Researcher: A tryptophan at the very end of the chain marks one edge of the site on our target, the Bacteroidota UPF0102 protein L21SP5_01635.

The target sequence is: MSQHSETGKWGEALAVDFFAKKKFKIEATNWHWHNKEIDLIVSNQREIIFVEVKTRTAGVLAKPEEALTRAKQKHLLQAANAYIIDHDINKEARFDVITIWINGKQHNLKHTPNAFGPQW

The starting minibinder, 71 residues long, is: MSKLEKLKELVKFLSKRMPKGNYKFIMLVYYAEFASEDDLPQLKKNLKKQESYFEKYKKEYKELYDEIFKQ

This is the structural model for those sequences.
Amino acid sequence: MSQHSETGKWGEALAVDFFAKKKFKIEATNWHWHNKEIDLIVSNQREIIFVEVKTRTAGVLAKPEEALTRAKQKHLLQAANAYIIDHDINKEARFDVITIWINGKQHNLKHTPNAFGPQW
Amino acid sequence: MSKLEKLKELVKFLSKRMPKGNYKFIMLVYYAEFASEDDLPQLKKNLKKQESYFEKYKKEYKELYDEIFKQ
């Protein structure tokens, strides 16, 4: 429990750093709408990106990155639509996944742009 | 047709008539593709909030819209 919470926080911080280094503005972290959450929201002049952060730890069987489940995609869409309306967003929206594998003090990060979403 | 199915039909009809670059409406159309019956209240709310964008087609969609929003 405690180790998973620390790992998740570290994974989220790594994802924030990843997008900040790419000159994206960090709009929100752990944004909640009803019982749904978006891990990370970033933007630039052209796009707003809703980011799911997946963190894996050593001692868990590592599997190839799989596409988000239909249910998870729906939850992200519900929350993202609420965010877009609440903030009057007039940009293309994108859904990305950041996958982080943590092994002790080391990590690997994979960015999957456009993991799902409409064609604009 | 259920109200959800009518809503999906309405958003599909409107998507072919909306100008390109209406990002909010495109997101609504995409959300509708994933929707189930328990999403209907939120979808109706989102559609109504965007009514100004498609009001000029009112004669074409009014019957279907009224069926979706009927109590």

How do they meet?

Modeller: The binder's second helix supplies most of the contacts, and its third helix adds more. All structures and outcomes here are computed predictions, not measurements. Each replacement is made in the binder, on the best design so far.

Researcher: Y30V with E33Y: good idea or bad idea for binding?

Modeller: Bad idea; predicted binding drops, so neither is kept. Binder Tyr30 lies against target Leu77, Phe116, Gly117 and Pro118 and hydrogen-bonds to the Gly117 backbone, while binder Glu33 has no stable partner. The variant cannot be placed reliably. Valine's shorter reach and missing hydroxyl may be responsible, but the two replacements are not separated.

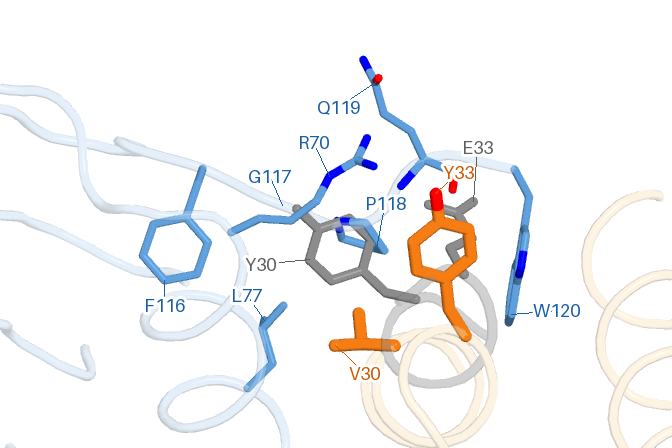
Y30V and E33Y, with old side chains gray, new ones orange and target residues blue, including Leu77, Gly117 and Pro118. The close-ups each come from a single predicted structure, whose polar contacts are dashed; the discussion ignores those that don't recur across predictions.

Researcher: Is G21D bad news for binding?

Modeller: No, it's good news in the prediction, and G21D is carried forward. Neither glycine nor aspartate at this loop position holds a contact with the target. Nearby, binder Lys24 gains packing against target Ile84. Aspartate might restrain the loop, but the contacts do not settle the cause.

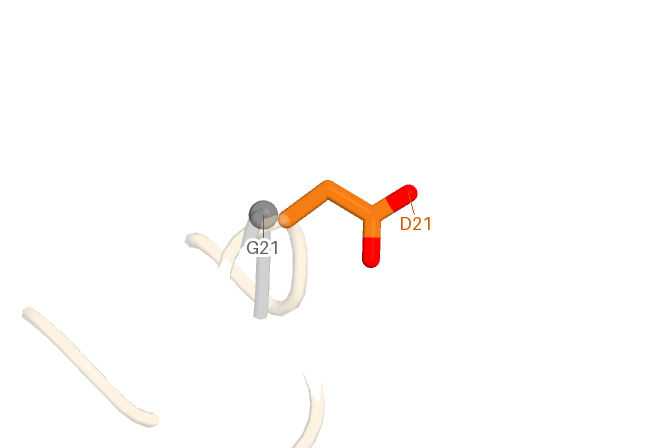
G21D, with no target residue close enough to be drawn.

Researcher: Might the Y30Q design be expected to bind more poorly?

Modeller: Yes, far poorer binding is expected, and tyrosine stays. No dependable bound arrangement emerges. Glutamine can form hydrogen bonds, but it probably cannot replace the broad ring lying against target Leu77 and Pro118.

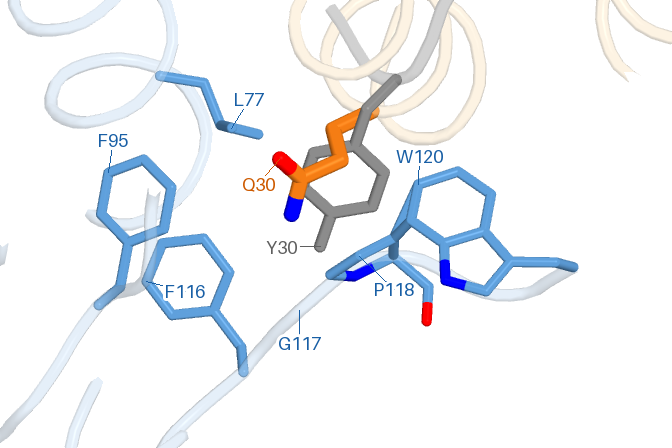
Y30Q among target residues including Leu77, Phe116, Gly117 and Pro118.

Researcher: Is K24R a good idea or a bad one?

Modeller: Neither, really. Predicted binding holds steady, so lysine stays. Binder Lys24 touches target Ile84, forms a salt bridge with Asp88 and hydrogen-bonds to Asn90. Arginine keeps the bridge and adds hydrogen bonds to the target backbone at Asp88 and Ile89, while binder Asp21 and Tyr23 gain backbone bonds to target Asn90. Such bonds compete with water, which may be why they add no clear benefit.

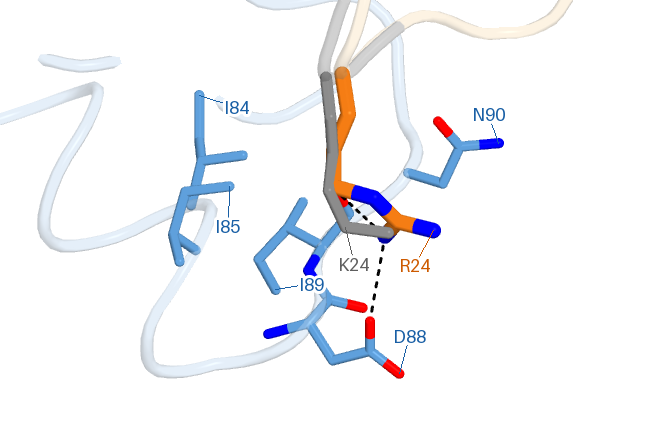
K24R beside target Ile84, Ile85, Asp88, Ile89 and Asn90.

Researcher: Does A35R spell bad news?

Modeller: Yes, very bad news: modelled binding falls sharply, and alanine is retained. Binder Ala35 sits in a loop and only grazes target Lys74. With arginine, the binder's placement becomes uncertain. A long, positive side chain could crowd this spot or repel that lysine.

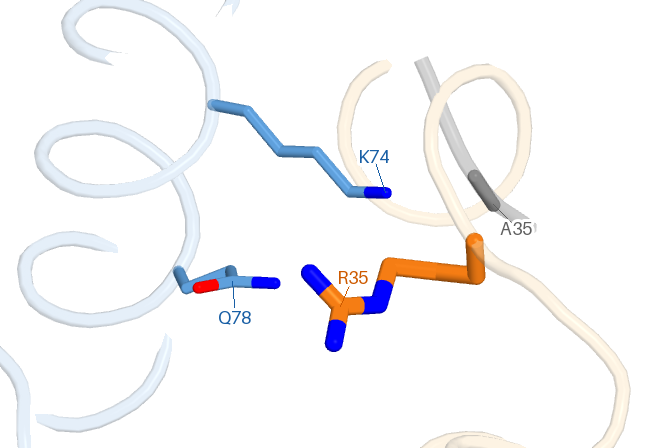
A35R near target Lys74 and Gln78.

Researcher: Should we expect poorer binding from M27K?

Modeller: Yes, much poorer binding is predicted, so methionine stays. In the middle of the second helix, binder Met27 nestles against target Ile84, Ala93, Phe95 and Pro118. The lysine design yields no trustworthy complex, plausibly because burying a charge among these nonpolar residues is costly.

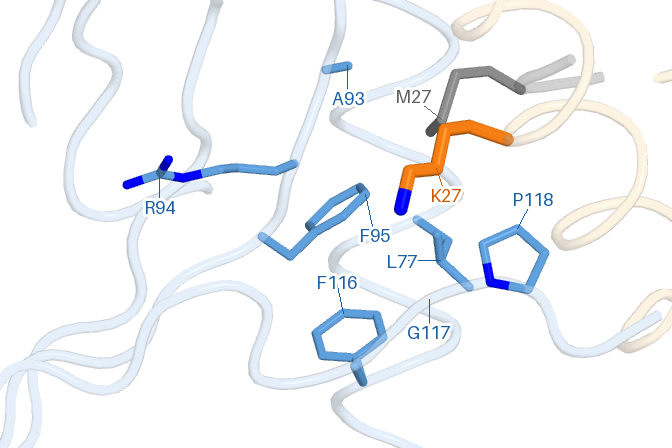
M27K with target residues including Leu77, Ala93, Phe95 and Pro118.

Researcher: What about Y23L, good idea or bad?

Modeller: Bad idea; computed binding drops steeply, and the replacement is discarded. Binder Tyr23, early in the second helix, rests along target Asn90, Lys91 and Glu92. Leucine leaves the binder without a convincing position. A flat ring with a polar tip seems better suited to this polar stretch than a branched hydrocarbon.

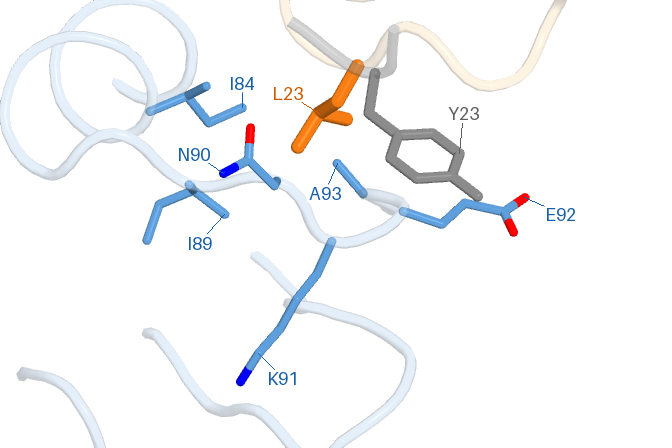
Y23L beside target residues including Asn90, Lys91 and Glu92.

Researcher: Would F34D be bad news for the binder?

Modeller: Yes, predicted binding is far weaker, and phenylalanine remains. At the end of the second helix, binder Phe34 contacts target Arg70, Lys74 and Leu77. Aspartate might look like a partner for the two positive residues, yet no reliable complex results. The ring probably works by covering the leucine and the hydrocarbon stems of those charged side chains.

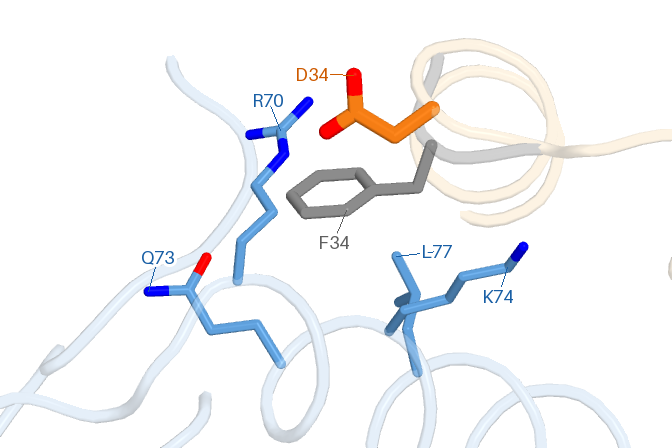
F34D, with the variant laid onto the earlier design's pose, beside target Arg70, Gln73, Lys74 and Leu77.

Researcher: Might Y31S bind the target less well?

Modeller: Yes, weaker binding is expected, so it is not kept. Binder Tyr31, on the second helix, meets target Leu77, Gln78 and Asn81, whereas serine reaches only Leu77. Binder Lys24 also loses its hydrogen bond to target Asn90. A small polar side chain may offer too little packing surface.

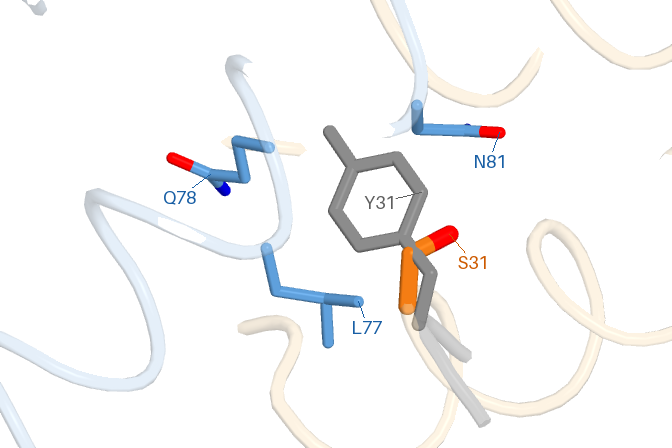
Y31S facing target Leu77, Gln78 and Asn81.

Researcher: Y30Q together with F34Y: good idea or bad?

Modeller: Bad idea; modelled binding declines, and both are dropped. Binder Gln30 keeps only target Pro118 from the tyrosine's contacts, and binder Tyr34 trades target Lys74 for Gln73. Binder Ile26 loses target Pro118, while binder Met27 gains target Ala80. The decline is smaller than with Y30Q alone, so F34Y may partly compensate.

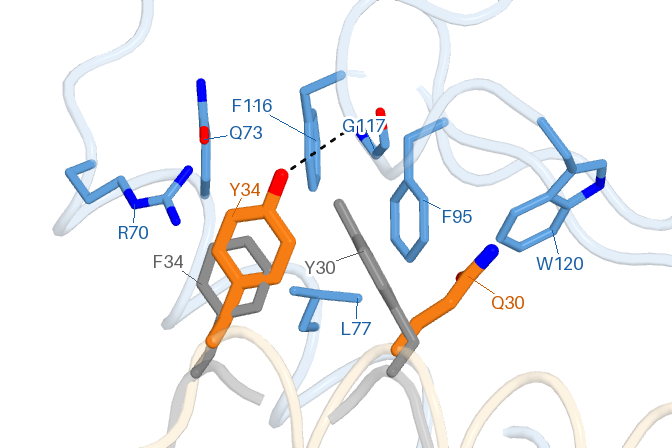
Y30Q and F34Y with target residues including Arg70, Gln73, Leu77 and Gly117.

Researcher: Is Y31D bad news?

Modeller: Yes, predicted binding weakens, leaving the best design so far unchanged. Aspartate retains target Asn81 but loses Leu77 and Gln78. Binder Met27 gains contact with target Leu77 and a backbone hydrogen bond to Asn81, but binder Lys24 loses its bond to target Asn90. As with serine, reduced packing at position 31 is a plausible cost.

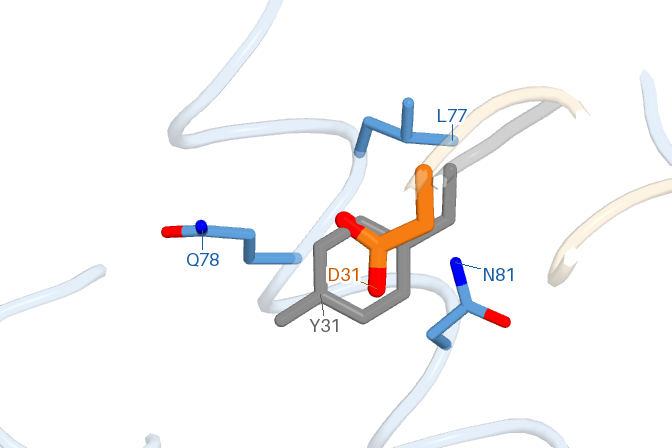
Y31D facing target Leu77, Gln78 and Asn81.

Researcher: Would you expect V29A to bind more poorly?

Modeller: No; it is predicted to bind better, and it joins G21D in the best design so far. Neither side chain at this second-helix position steadily touches the target, and binder Lys24 even loses its packing against target Ile84 and its bond to Asn90. The contacts therefore do not explain the gain. Alanine favors helices more than valine does, so it may steady the binding helix.

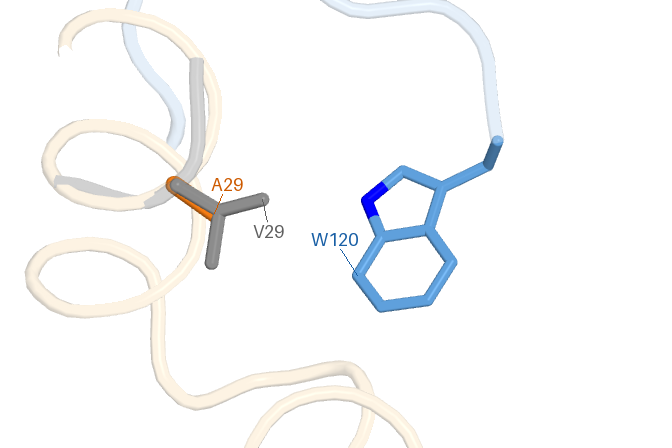
V29A with target Trp120.

Researcher: Is Y31W a good or bad idea?

Modeller: Bad idea; computed binding drops, so it is set aside. Tryptophan touches target Gln78 and Asn81, just as tyrosine now does. Binder Tyr23 and Lys24 gain packing, and binder Leu28 gains a backbone hydrogen bond to target Asn81. These contacts leave the loss unexplained, though the larger ring may fit awkwardly.

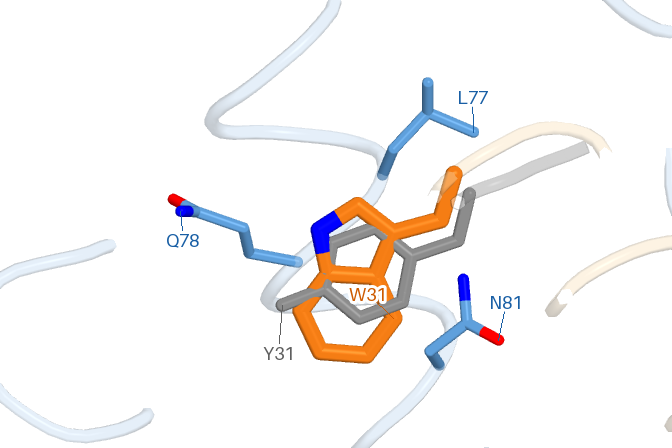
Y31W facing target Leu77, Gln78 and Asn81.

Researcher: With V29A now in place, is Y30Q bad news?

Modeller: Yes, binding is predicted to weaken, and tyrosine stays again. This time binder Gln30 touches target Leu77, Gly117 and Pro118, but it loses Phe116 and the hydrogen bond to the Gly117 backbone. Contacts gained by binder Tyr23, Lys24 and Met27 do not make up the difference. Tyrosine's combination of ring and hydroxyl appears to matter.

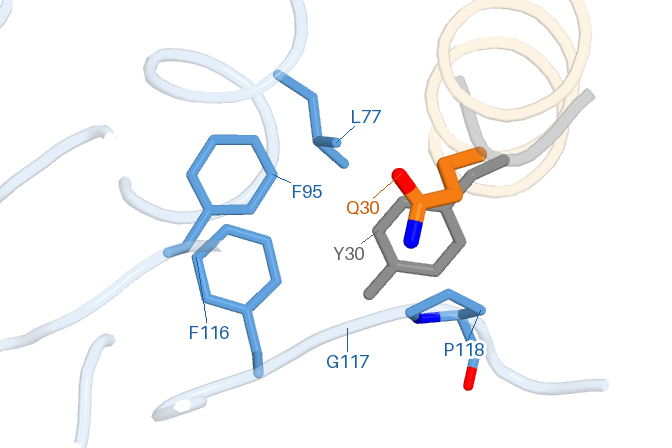
Y30Q beside target Leu77, Phe95, Phe116, Gly117 and Pro118.

Researcher: Might I26V with Y31V be expected to bind more poorly?

Modeller: No; better binding is expected, and both are carried forward. On the second helix, binder Val26 keeps isoleucine's contacts with target Pro118 and Trp120. Binder Val31 keeps target Asn81 and exchanges Gln78 for Leu77. Binder Tyr23 gains target Asn90 and Trp120, and binder Lys24 bonds to the backbone of target Ile89. Meanwhile, binder Met27 loses target Ala93, and binder Ser36 loses its bond to target Lys74.

A compact nonpolar side chain may suit position 31 better than serine, aspartate or tryptophan, but neither replacement appears alone, so the credit belongs to the pair.

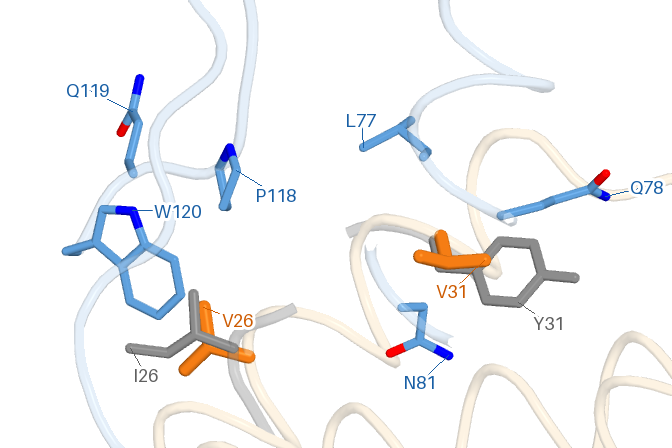
I26V and Y31V with target residues including Leu77, Asn81, Pro118 and Trp120.

Researcher: S15I plus N46D: good idea or bad?

Modeller: Neither, really. Modelled binding holds steady, and the pair is not adopted. Position 15, in the binder's first helix, has no lasting target contact with either side chain. In the third helix, binder Asp46 keeps asparagine's contact with target Ile85 and adds a hydrogen bond to Asn81, while binder Lys24 loses its bond to target Asn90. The gain and loss may cancel.

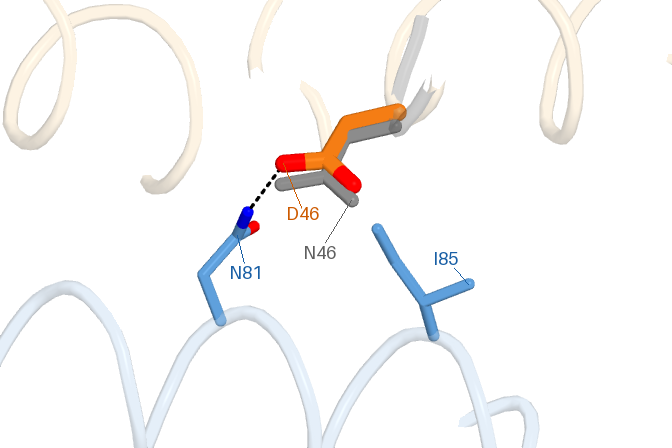
N46D beside target Asn81 and Ile85.

Researcher: Is N46D on its own bad news?

Modeller: No, it is predicted to be neither good nor bad, so asparagine stays. Aspartate again touches target Ile85 and bonds to Asn81, while binder Gln50 loses contact with target Ile85. The similar outcome suggests that S15I contributes little to the pair.

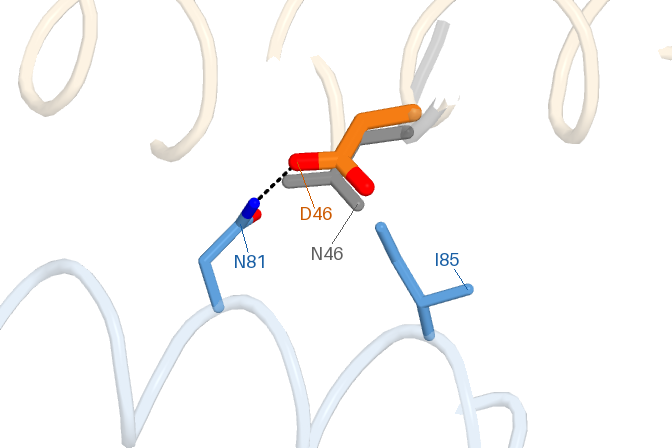
N46D with target Asn81 and Ile85.

Researcher: Which design is best overall?

Modeller: The one carrying G21D, I26V, V29A and Y31V. It is predicted to bind far better than the start, and its interface is modelled with confidence.

Its sequence is: MSKLEKLKELVKFLSKRMPKDNYKFVMLAYVAEFASEDDLPQLKKNLKKQESYFEKYKKEYKELYDEIFKQ

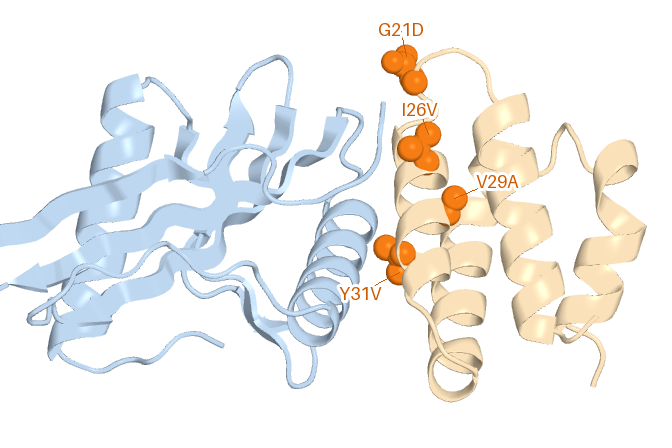
The whole final complex, with the target pale blue, the binder pale orange and side chains that differ from the start as orange spheres.

Researcher: What does this target want from a binder?

Modeller: The predictions favor a helix presenting three aromatic rings and a methionine. Binder Tyr23 lies along target Asn90 to Glu92 and Trp120. Binder Met27 supplies an uncharged, flexible chain for target Leu77, Ile84 and Phe95. Binder Tyr30 covers target Leu77 and Pro118 and bonds to the Gly117 backbone, and binder Phe34 spans target Arg70, Gln73, Lys74 and Leu77. Around this core, either lysine or arginine at binder position 24 pairs with target Asp88, and binder Asp39, never varied here, pairs with target Lys74.

They also favor valines together at binder positions 26 and 31 and, away from direct contact, aspartate at 21 and alanine at 29. They disfavor giving up the rings at 23, 30 or 34, placing lysine at 27 or arginine at 35, and putting small polar residues or tryptophan at 31. Extra hydrogen bonds at the rim bring no clear predicted gain, so preserving the packed core comes first.